The target was dTDP-4-dehydrorhamnose 3,5-epimerase from Corynebacterium.

Target sequence: MSTAELPVDLRPLDSATEPAIVDLPIAGAWLFAPRVFGDARGSFHEGFRAAQFTEHLGYPFDVAQANVSRSSRDVVRGIHLAEVPPGQAKFVSCLAGEVVDVLVDLRVGSPTFGKHVKITLSEKNNYAVHVPIGVGHGFAARSETAVLNYLVTEAYNPDREFGVDPFDPELGIDWGVERADAVLSDKDAAAPALAEVHARLADWQEARGWEQQLRREWSEALDFADSYGEHGEG

Starting nanobody, numbered sequentially along the chain: QVQLVESGGGLVRTGGSLRLSCAASGSTFGIYAAKWYRQAPGLQREWIATITNDRRTAYASSVEGRFTGSRENEETVYLYLNNLEPEDTAVYYCEVTFERSPPRYWGQGTQVTVSS

All structures and binding effects were computed rather than measured, and may be mistaken.

In round 1, the binder carrying Y32→I/P102→Q came out behind the starting design in the prediction. Its Y32, in CDR1, had rested against target P86 and R160, while its P102, in CDR3, had only grazed target E83, D159 and R200. The variant could not be placed reliably on the target. Losing either the broad aromatic ring or the rigidity of proline might have unsettled the loops, but the two effects could not be separated.

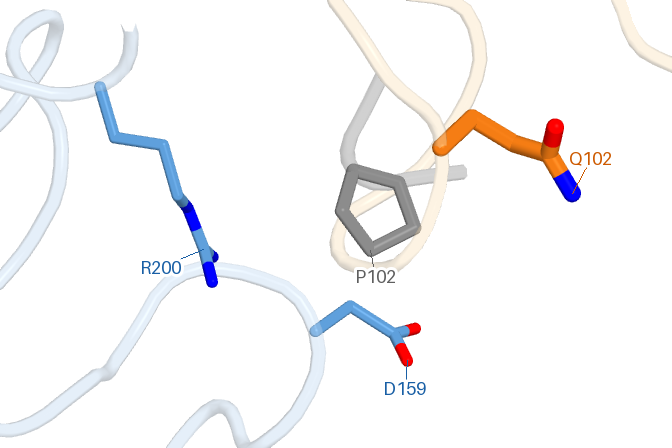
P102→Q laid onto the earlier design's pose near target D159 and R200, with the old side chain in gray, the new one in orange and the target's residues in blue. Each close-up shows one of several predicted models, with close polar atoms joined by dashes; the text goes by what most predictions agree on, which may be fewer bonds.

Round 2 tested A58→D/R100→H, and predicted binding was weaker. Binder A58, in CDR2, had lain against target W210, and R100, in CDR3, had brushed target D159. No dependable pose emerged. Aspartate is a poor partner for a tryptophan face, and histidine gives up most of the positive charge near D159, so either replacement could have been responsible.

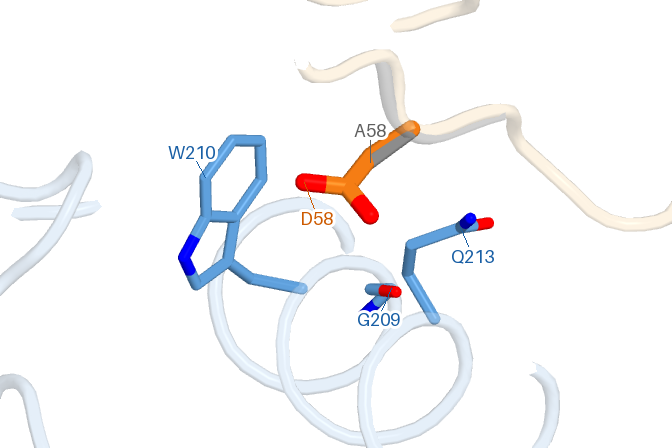
A58→D laid onto the earlier design's pose, beside target G209, W210 and Q213.

The single replacement P103→D, in round 3, underperformed in silico. This CDR3 proline had made no lasting contact with the target, and the variant's position was uncertain, so contacts did not explain the result. The starting design remained the running best.

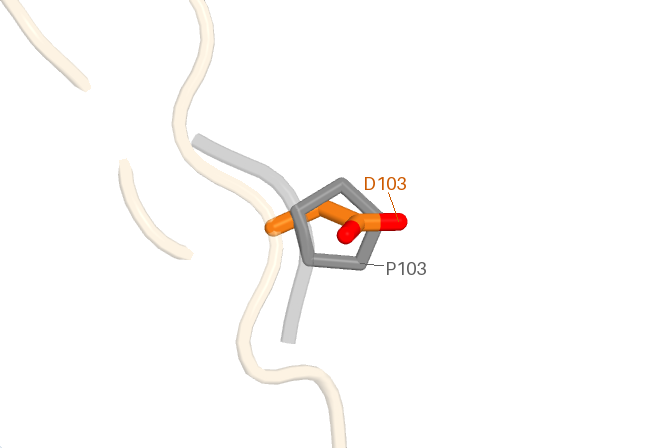
P103→D laid onto the earlier design's pose, with no target residue close enough to be drawn.

With A58→R/R100→K in round 4, the modelled interaction got stronger. Where alanine had touched only target W210, binder R58 lay across both G209 and W210, although it brought its charge close to the like-charged target R216. K100 grazed target D159 much as the arginine had. Elsewhere, binder Y32 reached target P85, R56 reached Q213, and S61 formed a backbone hydrogen bond with Q205. Binder K35 no longer nestled against target E206, and R104 lost its hydrogen bond to the R200 backbone. Wider coverage of the target helix by residue 58 was a plausible benefit, though neither replacement was tested alone. Both were carried forward.

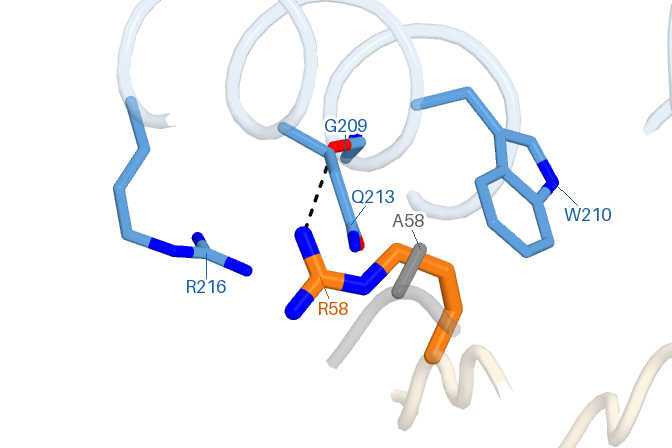
A58→R beside target G209, W210, Q213 and R216.

Round 5 introduced D54→S, which came out far behind the running best in the prediction. Binder D54, in CDR2, had no persistent target contact, yet the variant lacked a credible pose. Aspartate often stabilizes tight turns and may have helped shape this loop, but the contacts themselves offered no explanation.

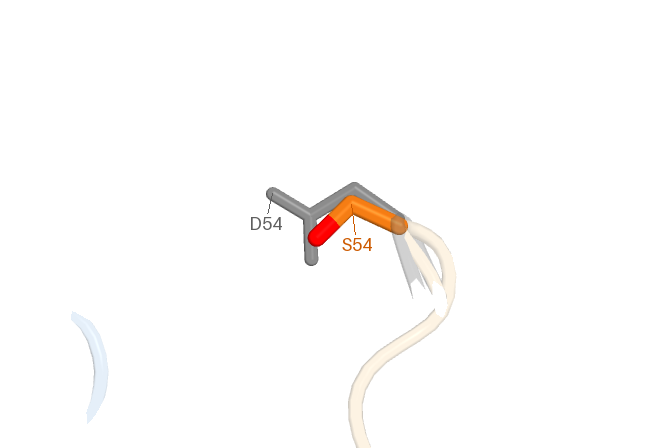
D54→S laid onto the earlier design's pose, where no target residue is near enough to be shown.

For R56→K/T97→M, in round 6, predicted binding was much weaker. Binder R56, in CDR2, had leaned on target W210 and Q213 and formed a salt bridge with E217, whereas T97, in CDR3, had scarcely met target R160. The variant's placement was unreliable. Lysine retains the charge but lacks the flat guanidinium group that lets arginine lie against an aromatic ring while pairing with a carboxylate. The longer methionine might equally have crowded CDR3, so the cause remained open.

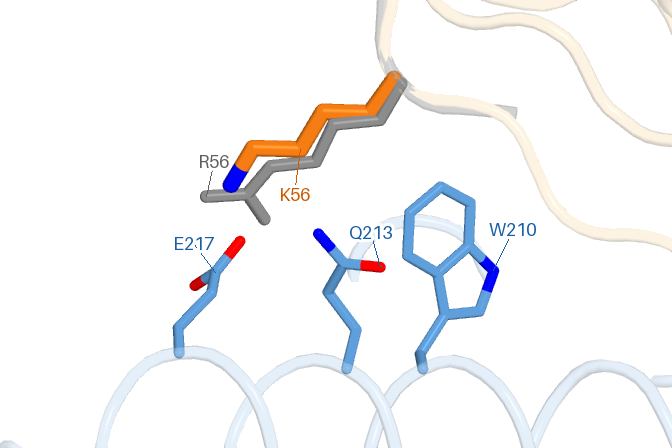
R56→K near target W210, Q213 and E217.

In round 7, T28→I/R58→Y outperformed the running best in silico. Binder residue 28, in CDR1, stayed clear of the target as either threonine or isoleucine. Y58 kept the contacts with target G209 and W210, and also pressed against E206 and hydrogen-bonded to it. Tyrosine appeared well suited to this helix: its ring could cover the surface exposed by the glycine, its hydroxyl could serve the glutamate, and it put no positive charge beside target R216. Binder K35 settled back against E206, and E64 regained a salt bridge with R216. Binder Y32 lost touch with target P86, and S61 lost its hydrogen bonding to Q205. The variant became the running best.

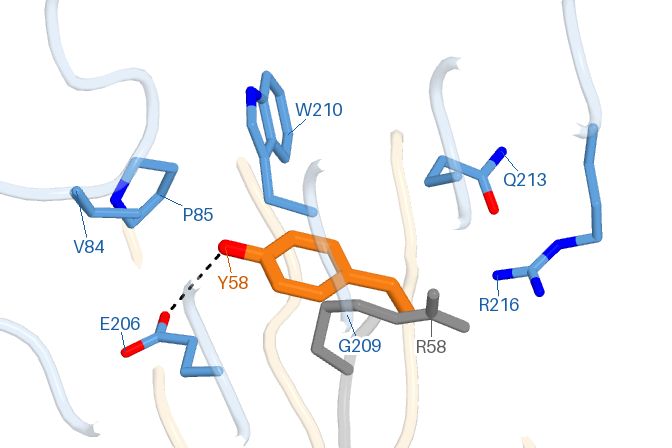
R58→Y among target V84, P85, E206, G209, W210, Q213 and R216.

Round 8 applied Y58→R alone, and the modelled interaction got much weaker. The replacement removed the ring and hydroxyl that had engaged target E206, G209 and W210, and no convincing pose remained. Because binder I28 was still present, this comparison isolated the advantage of tyrosine over arginine and suggested that position 58 had driven the gain in round 7. Y58 was retained.

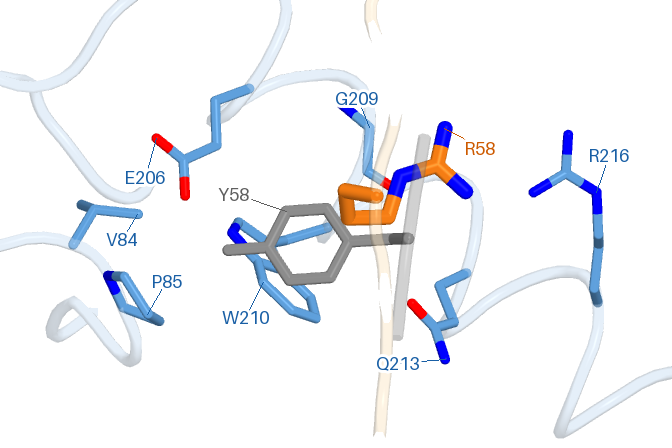
Y58→R with target V84, P85, E206, G209, W210, Q213 and R216.

The pair T50→L/E99→Y, in round 9, underperformed by a wide margin in silico. Binder T50, in CDR2, had touched target P85 and hydrogen-bonded to E206, while E99, in CDR3, had been in marginal contact with target R160. The variant could not be positioned with confidence. Leucine is bulkier than threonine and cannot supply that hydrogen bond, and tyrosine removes a negative charge near R160. Either could have contributed to the decline.

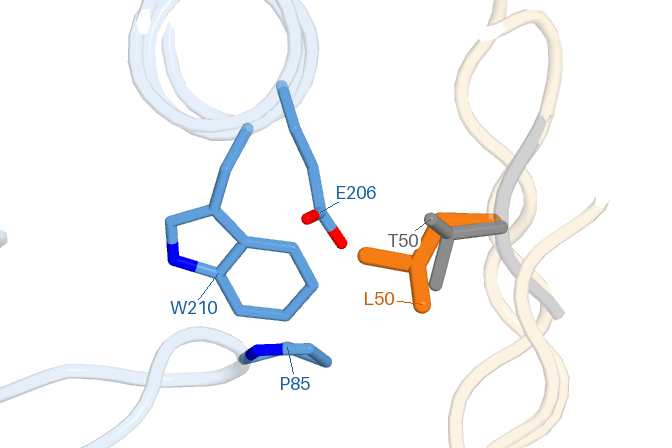
T50→L laid onto the earlier design's pose, next to target P85, E206 and W210.

Round 10 combined Y32→I/K35→R and left predicted binding essentially unchanged. Binder Y32 had hydrogen-bonded to the backbone of target P85 and rested on R160, whereas I32 only skimmed those residues. R35, in CDR1, reproduced the lysine's interactions: a hydrogen bond to the backbone of target V84, and both close contact and a salt bridge with E206. Binder T52 gained contact with target W210, and W47 lost contact with D203. The site thus seemed to accept either long, positive side chain at 35, and the tyrosine at 32 was dispensable in this combination. Neither replacement was kept.

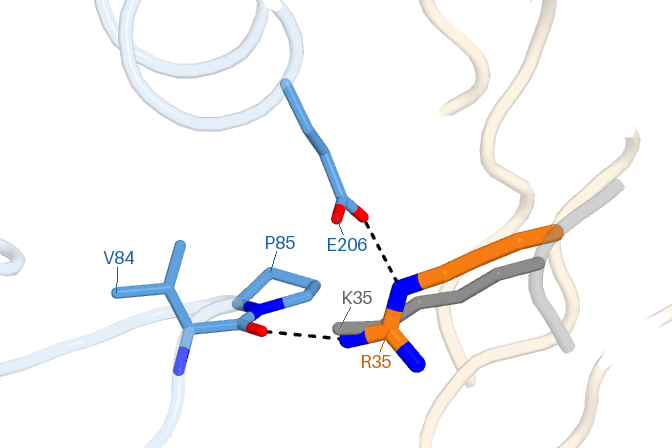
K35→R beside target V84, P85 and E206.

After K100→E in round 11, the binder came out far behind in the prediction. Its K100 had only lightly touched target D159 and R160, but the variant had no trustworthy pose. Reversing the charge may have introduced repulsion from D159, or from the binder's own neighboring E99. Even a peripheral residue could apparently be sensitive to charge.

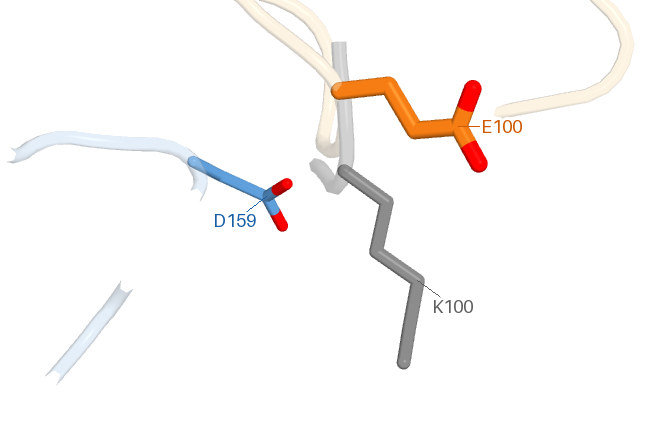
K100→E laid onto the earlier design's pose, near target D159.

In round 12, Y32→V/R56→G made the modelled interaction weaker. Neither new residue held a contact with the target. The binder thereby lost the interactions of Y32 with target P85 and R160, along with the contact of R56 with W210 and its salt bridge to E217. Binder A33 also parted from target P85. The neighboring binder R55 took up contact with W210 and formed a salt bridge with target E154, which apparently did not compensate. Both shortened side chains had given up interactions, so the loss could not be assigned to one of them.

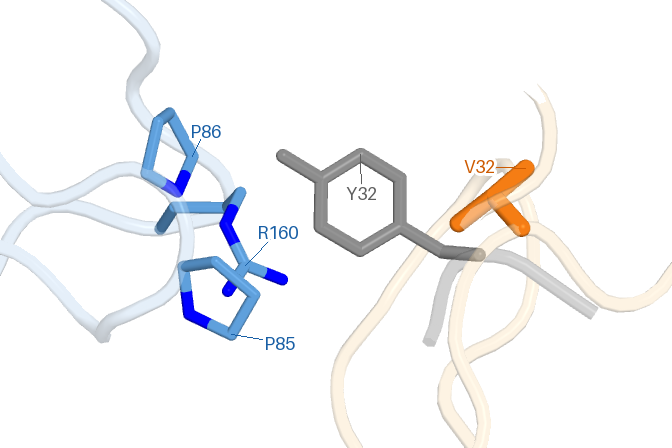
Y32→V near target P85, P86 and R160.

Round 13 placed P103→D on the running best, and predicted binding was stronger. Neither proline nor aspartate engaged the target in a sustained way, but other contacts shifted. Binder P102 settled against target D159, and Y32 regained P86 while losing its hydrogen bond to the P85 backbone. Binder R104 lost its hydrogen bond to the backbone of target A199 and lay close to the like-charged R200. These mixed changes did not clearly account for the gain. The same replacement had been unfavorable in round 3, before positions 28, 58 and 100 changed, which suggested an indirect effect on CDR3 that depended on the rest of the binder. D103 was carried forward.

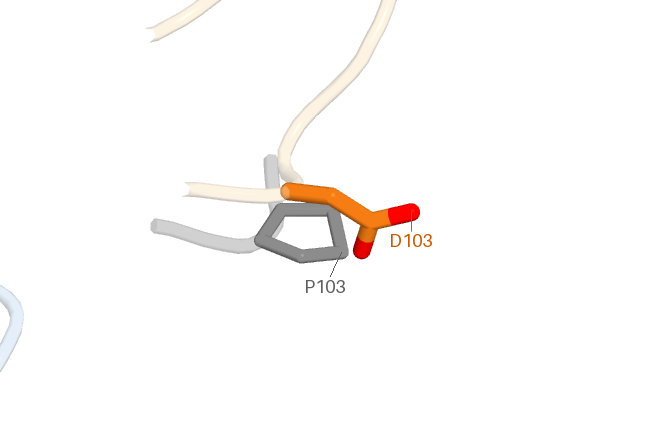
P103→D, with no target residue within drawing distance.

T52→A, in round 14, came out ahead of the running best in the prediction and was kept. Binder T52, in CDR2, had touched only target P85, whereas A52 touched both P85 and W210, and the adjacent binder N53 reached target P86. Threonine had also reached W210 in some earlier models, so that contact was not unique to alanine. The smaller, nonpolar side chain may simply have let the loop sit more snugly against the proline and tryptophan rings.

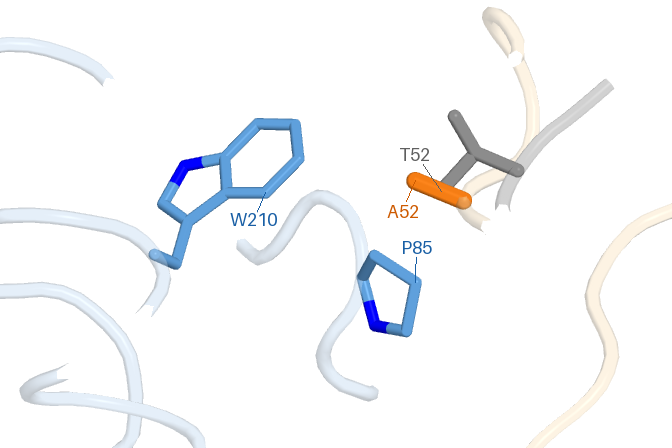
T52→A beside target P85 and W210.

The best design overall carried T28→I/T52→A/A58→Y/R100→K/P103→D. Its predicted binding was much stronger than that of the starting nanobody, although confidence in the modelled interface was only moderate.

Final sequence: QVQLVESGGGLVRTGGSLRLSCAASGSIFGIYAAKWYRQAPGLQREWIATIANDRRTYYASSVEGRFTGSRENEETVYLYLNNLEPEDTAVYYCEVTFEKSPDRYWGQGTQVTVSS

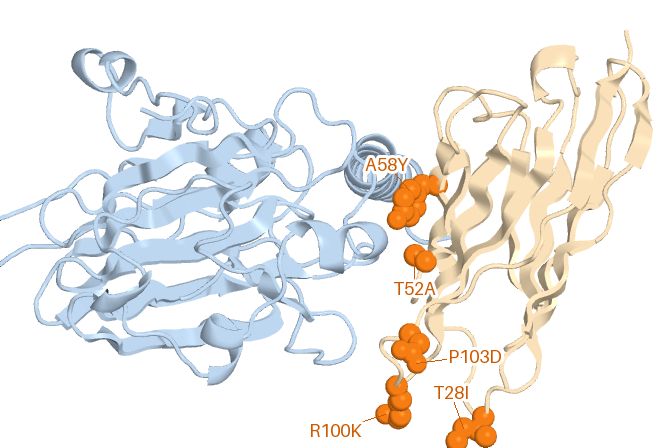
The whole final complex, with the target in pale blue, the binder in pale orange and the side chains that differ from the start as orange spheres.

The predictions favored a binder that covered the nonpolar surface of target P85, P86 and W210 while satisfying the nearby glutamates. The clearest preferences were for tyrosine at binder position 58, spanning target E206, G209 and W210, and for a small alanine at 52. Target E206 was further engaged by a long, positive side chain at binder 35, either lysine or arginine, and by the hydroxyl of T50. Binder R56 joined target W210 to E217, and both variants that replaced it fared worse, although each carried a second replacement. Binder Y32 covered target P86 and R160, but isoleucine was tolerated there alongside R35.

Other modelled contacts were not tested individually. In the framework, binder W47 lay on target D203, Q205 and E206, and E64 paired with R216. In CDR3, binder F98 and S101 made backbone hydrogen bonds with target R160, P102 rested on D159, and R104 paired with E83. The predictions argued against returning binder position 58 to arginine, placing glutamate at 100 or exchanging D54 for serine. They also cautioned against treating residues outside the contact surface as free to change, since D54 mattered without touching the target and D103 helped only in the later background.